The target is a sporulation and cell division SsgA family protein from Pseudonocardiaceae.

Target sequence: MAANTVRQERFIDLLSERAPVLSRWSYSPDEPYSITVEFQTSPDDWITWVFARDLLLAGLQAPAGVGDVRFVPFEDEGDRLLLFQVESDQGRASWFLNRDDAEEFATMTLDAVPVGAESEHFDMDALIAGLTDV

Starting nanobody, numbered sequentially along the chain: DVQLVESGGGLVQAGGSLGLSCAASGTTRIPYLMGWYRQAPGKQREMVATSIDEREIIYADSAKGRFTISRDNAKNTVYLQMNSLKPEDTAVYYCNYLIQVNPSTARMYWGQGTQVTVSS

A model of the two together, with the target as the first chain:
């Protein structure tokens, strides 16, 4: 059971698009180092990205990128925004996120598992048991 | 002092073509993105095309197949070639650049706009 799982659903406004894209952000204390984001590409299709929580935390403060994921905080006419970029074997994709929403999510994950407390939630024996069930 | 200057707008007949350009001054930084937006009377500003990091280009559905964005980083200039123009393309066209202004923050800059009018 994923106790204290943090979930957020937000429509993401791209500056270039009139219709928002639905995204689902989730964080589980059982996987305390990572964040999962799902983006709805059609009514029945979603794409999923997993990346380090530390990357989001750094990206809210200044441009940050590791591997296939990059964040750039910016301002546009007083609006606080966050460029979110991903790269795959099919190419790159980019979204503009509301930075206040991303900060709210980050704060909720920190309320669940503070920075520096992640190892107290990470259970190698439970992880190994989960892998053997696959 | 970052300043963006658009040029190339004007009046054109439906089916015609126009090329827009936008040059940035007051910065030597290469932007994270350069793009074109438009605003028709009574409508919200909407994206037309965006060039991100030289490697990714995004077009609005209304522009795909008709418009082409390109950039010249050495001149800090972005272009929009518009072909097969329709009366629905009539709008003020704005360029934008996303530029790092200090170690922690980037800022979106906008031009003053150039009018494109497509007559039927």
């Amino acid at each position: 059971m994923a106790a204290n799982t943090v979930r957020q659903e937000r429509f993401i406004d791209l500056l270039s698009e009139r219709a928002p894209v639905l995204s689902r952000w989730s964080y589980s204390p059982d996987e305390p180092y990572s964040i999962t984001v799902e983006f709805q590409t059609s009514p029945d299709d979603w794409i999923t990205w997993v990346f380090a929580r530390d990357l989001l935390l750094a990206g809210l403060q200044a441009p940050a990128g590791v591997g296939d994921v990059r964040f750039v905080p910016f301002e546009d006419e007083g609006d606080r925004l966050l460029l979110f970029q991903v790269e795959s074997d099919q190419g790159r994709a980019s979204w503009f996120l509301n930075r206040d929403d991303a900060e709210e999510f980050a704060t909720m994950t920190l309320d669940a598992v503070p920075v520096g407390a992640e190892s107290e939630h990470f259970d190698m024996d439970a992880l190994i048991a989960g892998l053997t069930d696959v | 002092d970052v300043q963006l200057v658009e040029s190339g707008g004007g009046l054109v007949q439906a089916g015609g073509s126009l090329g827009l350009s936008c040059a940035a001054s007051g910065t030597t930084r290469i932007p994270y993105l350069m793009g074109w937006y438009r605003q028709a009377p009574g409508k919200q500003r909407e994206m037309v095309a965006t060039s991100i990091d030289e490697r990714e280009i995004i077009y609005a559905d209304s522009a795909k197949g008709r418009f082409t964005i390109s950039r010249d980083n050495a001149k800090n200039t972005v272009y929009l070639q518009m072909n097969s123009l329709k009366p629905e393309d009539t709008a003020v066209y704005y360029c934008n650049y996303l530029i790092q202004v200090n170690p922690s923050t980037a800022r979106m800059y906008w031009g003053q706009g150039t009018q494109v009018t497509v007559s039927s």

Nothing here is measured: every structure and every effect on binding comes from a computer prediction.

If you try Ile52 to Val and Leu98 to Phe in the binder, what do you expect for predicted binding? A large decline. In the parent, which is the best design so far, Ile52 in CDR2 only grazes the target's Gln85 and Ser94, while Leu98 in CDR3 rests against its Phe74. The variant cannot be placed on the target with confidence. A bulky ring may crowd Phe74, but the trimmed residue 52 could share the blame.

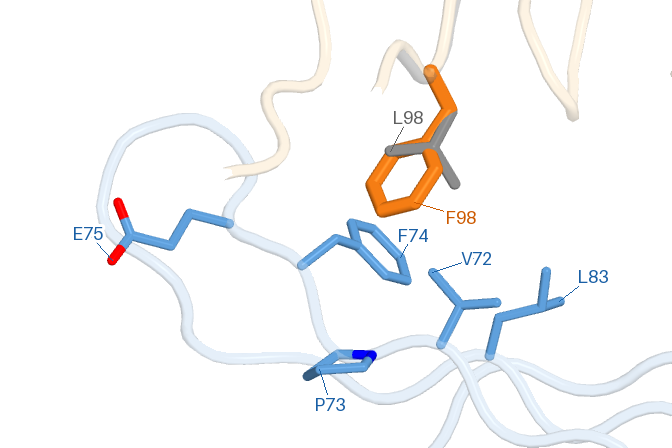
Leu98 to Phe, overlaid on the parent's pose near target Phe74 and Leu83, with the old side chain gray, the new one orange and target residues blue. The close-ups each come from a single predicted structure, whose polar contacts are dashed; a bond that most other predictions lack is treated as absent in the text.

Should a design with Glu56 to Tyr, Pro103 to Tyr, Ser104 to His and Ala106 to Tyr be predicted to bind worse than the parent? Yes, far worse. Glu56 in CDR2 lies against the target's Arg92 and Ala93, and CDR3 residues 103 and 104 brush its loop around Pro63. Ala106 touches target Phe74 and makes backbone hydrogen bonds with Pro73 and Glu75. With all these rings added, no reliable pose emerges, perhaps for lack of room.

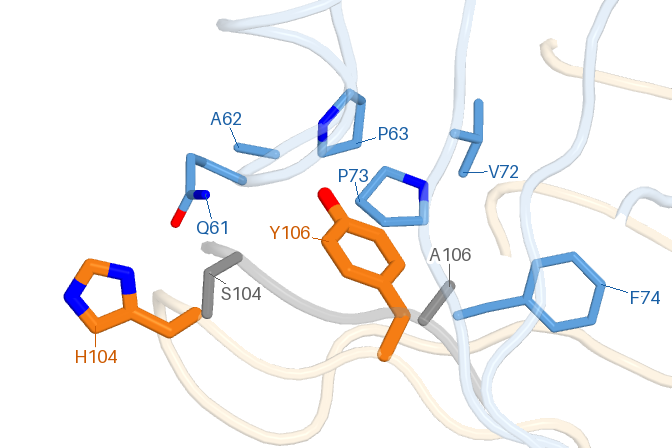
Ala106 to Tyr and Ser104 to His, with target Pro63, Pro73 and Phe74.

Is Ser104 to Lys with Arg107 to Pro expected to enhance or reduce affinity? It is expected to reduce it sharply. Both CDR3 residues make only glancing contact, Ser104 around target Pro63 and Arg107 with Phe74 and Glu75, yet the variant has no dependable pose. Position 107 lies between residues that bond to the target's backbone, and proline, being rigid and lacking a backbone NH, could distort that pairing.

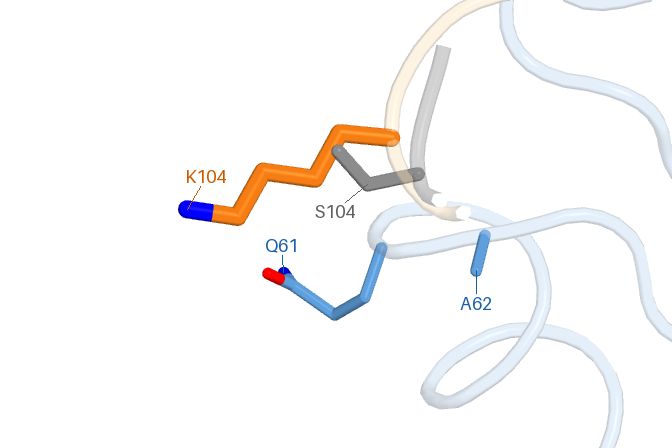
Ser104 to Lys, overlaid on the parent's pose beside target Gln61 and Ala62.

In the model, do Tyr32 to Asn and Met108 to Asn tighten or loosen the complex? They loosen it greatly. Tyr32 in CDR1 covers the target's Pro63 and Val72. Met108 in CDR3 nestles against its Phe74, Asp76 and Phe96 and hydrogen-bonds to the backbone of Glu75. Short, polar asparagine is probably a poor cover for such largely nonpolar surfaces, and the placement of the binder becomes uncertain.

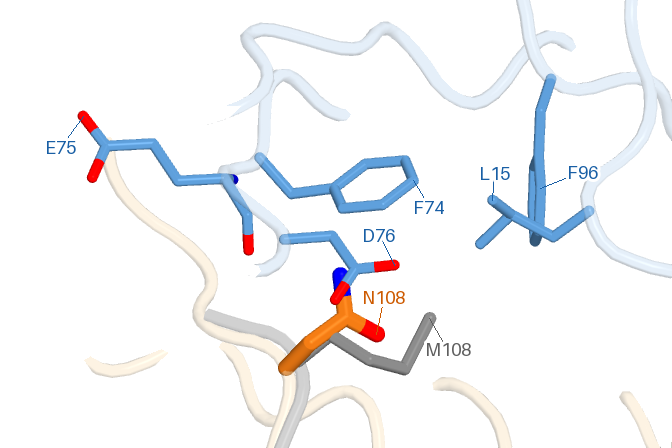
Met108 to Asn, overlaid on the parent's pose among target Phe74, Asp76 and Phe96.

Suppose the parent acquires Glu56 to Trp and Gln100 to Trp: which way does predicted binding move? Downward. Glu56 sits against the target's Arg92 and Ala93, and Gln100 in CDR3 against its Pro63. Tryptophan offers more surface but needs more space, and at 56 it removes a negative charge beside an arginine. Either could matter, but the model offers no trustworthy pose to inspect.

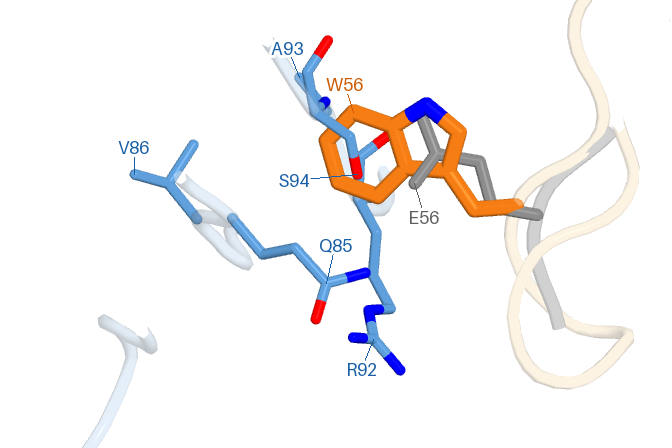
Glu56 to Trp, overlaid on the parent's pose near target Gln85, Arg92 and Ser94.

What would you anticipate from the model for Arg55 to Met with Ala106 to Leu? A steep decline, with no convincing pose. Arg55 in CDR2 leans on the target's Arg92, so methionine might seem a neat way to remove repulsion between like charges. But Ala106 sits where the two backbones meet, beside target Phe74, and leucine may be too large there, as tyrosine may have been.

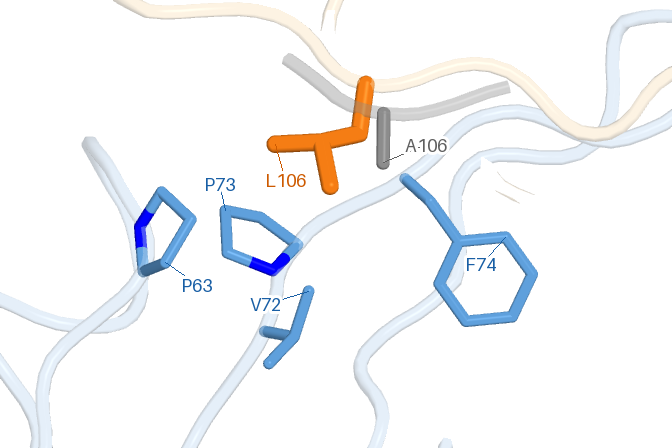
Ala106 to Leu, with target Val72, Pro73 and Phe74.

Would Ile52 to Arg with Arg107 to Leu give weaker predicted binding than the parent? Yes, much weaker. Ile52 just reaches the target's Gln85 and Ser94, and Arg107 skims its Phe74 and Glu75. One substitution brings positive charge toward the strand bearing target Arg92, and the other removes it beside a glutamate. Charge is a plausible cause, though the variant's pose is too uncertain to say.

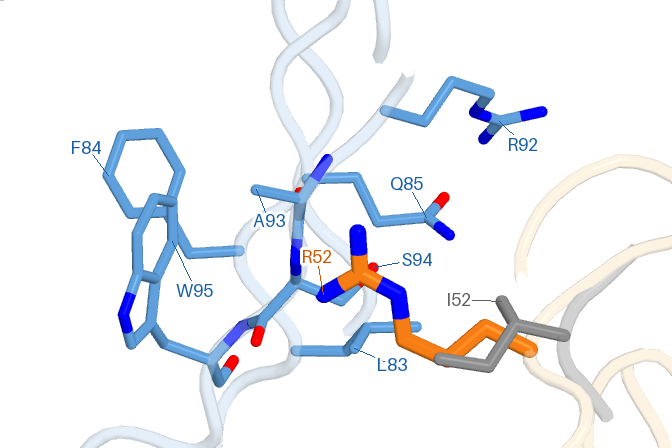
Ile52 to Arg, overlaid on the parent's pose near target Gln85, Arg92 and Ser94.

Are Tyr32 to Trp, Leu98 to Phe, Arg107 to Lys and Met108 to His expected to raise or lower affinity? They are expected to lower it greatly, and no settled pose is found. Tyr32 lies on target Pro63 and Val72, while Leu98 and Met108 both press on Phe74, with Arg107 at the fringe. Rigid rings may fit that surface less well than aliphatic chains, but no single substitution can be blamed. The starting design remains the parent.

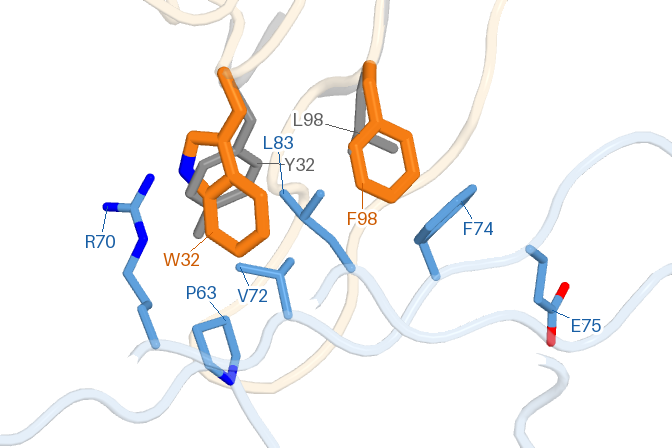
Tyr32 to Trp and Leu98 to Phe, overlaid on the parent's pose with target Pro63, Val72 and Phe74.

Does the modelled complex tighten or loosen with Gln100 to Glu and Ser104 to Gly? It tightens. Glu100 gives up glutamine's steady contact with target Pro63. Gly104 still brushes Gln61, Ala62 and Pro63 but no longer Pro73, and the binder's Ala106 loses its backbone bond to Pro73. These contacts do not explain the gain, although glycine may let CDR3 turn more easily. Both substitutions are carried forward in the new parent.

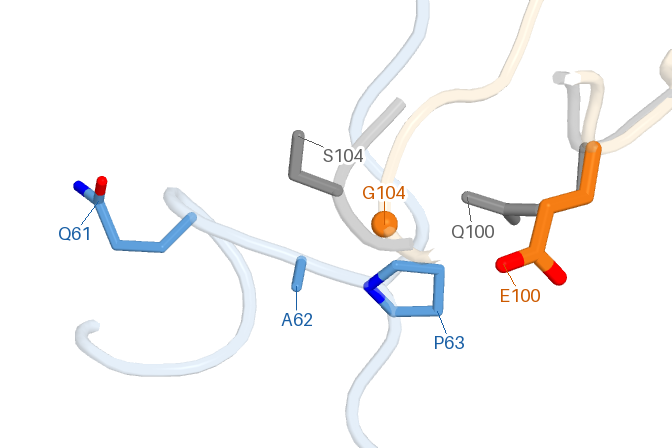
Ser104 to Gly and Gln100 to Glu, beside target Gln61, Ala62 and Pro63.

If this parent takes on Thr105 to Ile and Arg107 to Lys, where does predicted binding go? Upward. Thr105 in CDR3 has no lasting contact, whereas isoleucine lays its nonpolar branch on target Pro73. The backbone bond from Ala106 to Pro73 returns, and Tyr32 gains contact with target Arg70.

There are costs. Arg107 forms a salt bridge with target Glu75 in this parent, which lysine does not keep, and framework Glu46 loses its bridge to target Arg18. The closer fit at Pro73 seems to outweigh them, and this design becomes the parent.

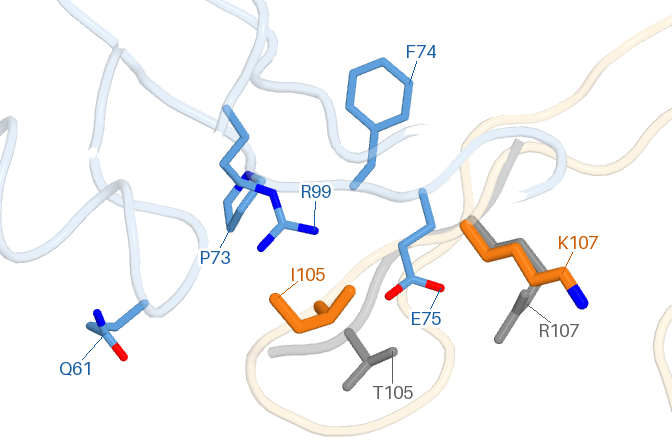
Thr105 to Ile and Arg107 to Lys, with target Pro73, Phe74, Glu75 and Arg99.

What do you expect the prediction to show for Arg55 to Ala and Glu56 to Met? A large decline. Ala55 escapes the like charge of target Arg92 and gains a hydrogen bond to it involving backbone, but loses the salt bridge Arg55 now makes with Glu87. Met56 still touches Arg92, yet lacks glutamate's salt bridge to it and hydrogen bond to Ser94. The binder's Asp53 also loses its bridge to Arg92, and Tyr32 slips off Arg70. Nonpolar contact appears a poor replacement for this polar network.

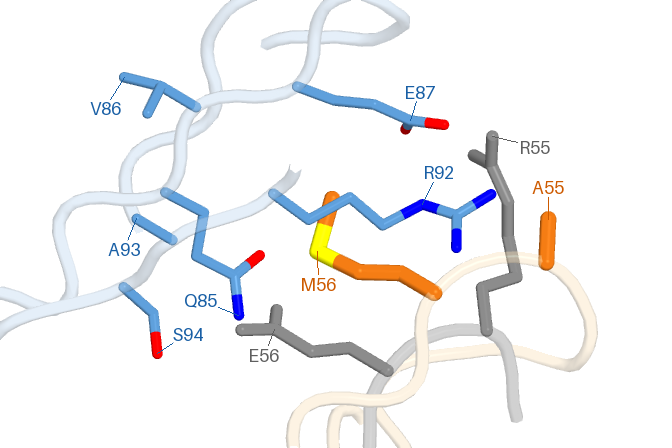
Glu56 to Met and Arg55 to Ala, with target Glu87, Arg92 and Ser94.

Is a design with Tyr32 to Arg and Glu54 to Gly predicted to bind worse than the parent? No, about the same. Tyrosine touches target Pro63, Arg70 and Val72, while arginine keeps only Val72. Position 54 in CDR2 makes no stable contact with either residue. The contacts do not show why the loss is tolerated, and the parent stays.

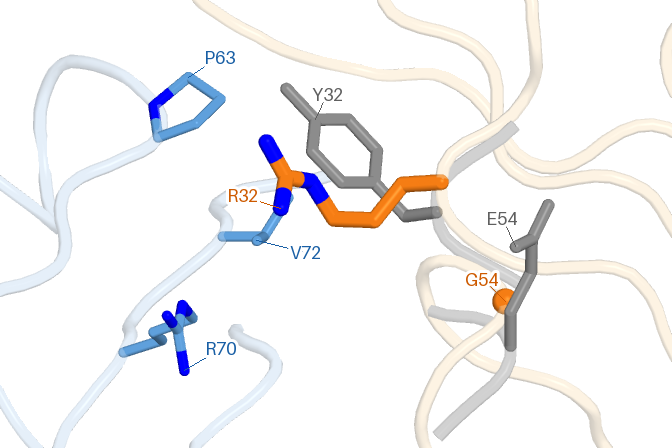
Tyr32 to Arg and Glu54 to Gly, with target Pro63, Arg70 and Val72.

Are Tyr32 to His, Glu54 to Gly, Arg55 to Asn and Ile58 to Val expected to enhance or reduce affinity? They are expected to enhance it. His32 keeps a ring on target Pro63 and Val72 and adds a hydrogen bond to Arg70. Asn55 gives up the Glu87 salt bridge but rests on Arg92 without a competing charge. Gly54 stays clear of the target, and Val58 in CDR2 touches its Leu15 and Ser16 as isoleucine does.

Elsewhere, the binder's Glu56 gains hydrogen bonds to Gln85 and the backbone of Ser94, and framework Arg45 regains a salt bridge with target Glu77. Better polar pairing probably helps, but the credit belongs to the group, which passes whole into the new parent.

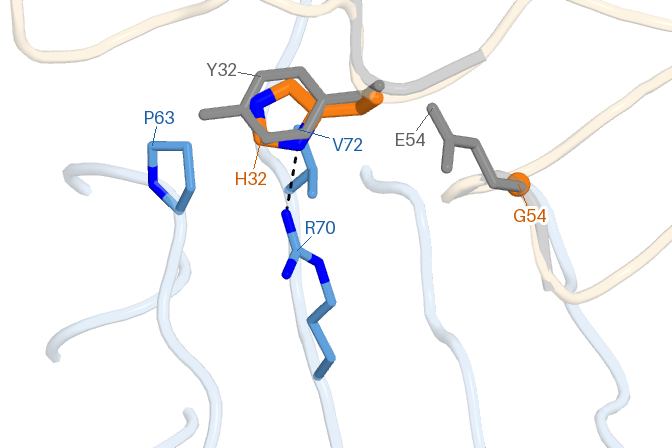
Tyr32 to His and Glu54 to Gly, with target Pro63, Arg70 and Val72.

Do His32 to Arg and Val58 to Ile make the modelled complex tighter or looser? Looser. Arg32 keeps target Val72 but loses Pro63, and it replaces the hydrogen bond to Arg70 with a nearby like charge. Ile58 touches the same Leu15 and Ser16, while the binder's Glu56 loses contact with Ala93 and its bond to the Ser94 backbone. Position 32 is the likelier cause. Since arginine has roughly matched tyrosine there, this may reflect histidine's advantage more than any severe repulsion.

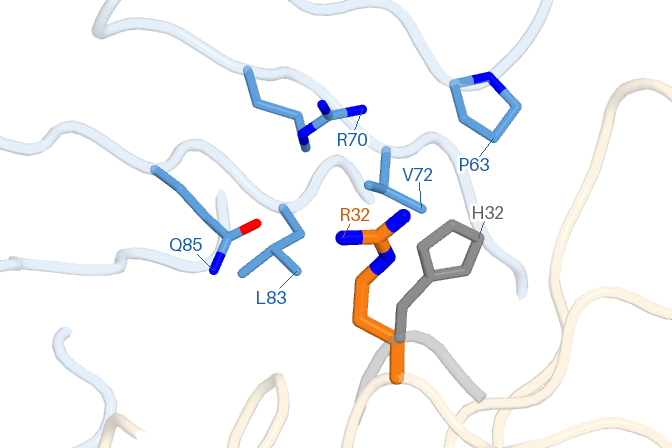
His32 to Arg, with target Pro63, Arg70, Val72 and Gln85.

Imagine the parent gains His32 to Arg and Asn55 to Arg: which direction does predicted binding take? Downward. Arg32 again trades the hydrogen bond for a like charge beside target Arg70. Arg55 recovers the salt bridge with Glu87 but puts positive charge back beside Arg92, and Glu56 again loses its bond to the Ser94 backbone. The restored bridge seems insufficient to pay for these changes.

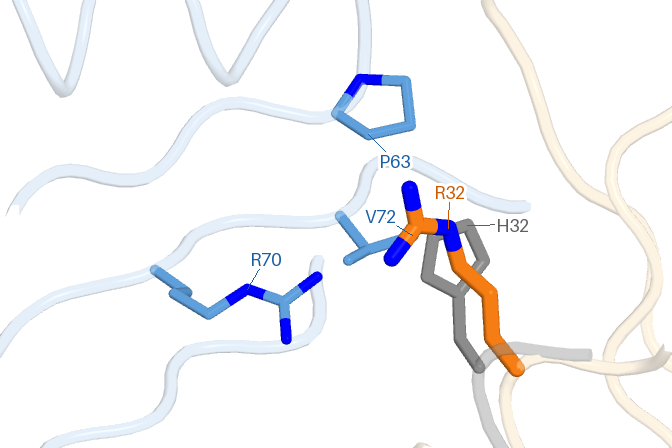
His32 to Arg, beside target Pro63, Arg70 and Val72.

The best design overall therefore carries Tyr32 to His, Glu54 to Gly, Arg55 to Asn, Ile58 to Val, Gln100 to Glu, Ser104 to Gly, Thr105 to Ile and Arg107 to Lys. It is predicted to bind far better than the start, with a confidently modelled interface.

Final sequence: DVQLVESGGGLVQAGGSLGLSCAASGTTRIPHLMGWYRQAPGKQREMVATSIDGNEIVYADSAKGRFTISRDNAKNTVYLQMNSLKPEDTAVYYCNYLIEVNPGIAKMYWGQGTQVTVSS

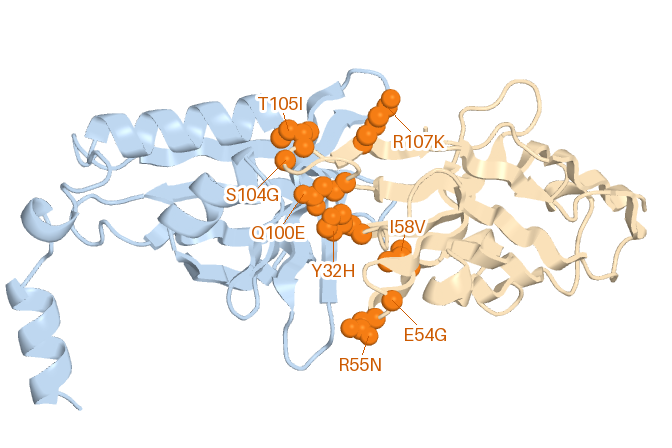
The whole final complex, with the target pale blue, the binder pale orange and the side chains that differ from the start as orange spheres.

So what does this target want from a binder? The predictions favor a CDR3 that pairs with the target's backbone at Pro73 and Glu75, with small Ala106 at the junction. Around it they favor aliphatic side chains: Leu98 on target Phe74, Met108 on Phe74 and Phe96, and Ile105 on Pro73, Phe74 and Arg99. The binder's Leu33 also covers Phe96, Val58 meets Leu15 and Ser16, and framework Trp110 and Arg45 engage Asp76 and Glu77.

Near the target's Arg70 and Arg92, the predictions favor acidic or neutral polar partners: His32 and Asp53 for Arg70, Asn55 against Arg92, and Glu56 bonding to Gln85 and Ser94. They lean against arginine at 32 and 55, nonpolar or aromatic replacements at 56, extra bulk at 98, 104 and 106, and giving up Met108. Because every substitution arrives with others, these preferences are inferences from combinations.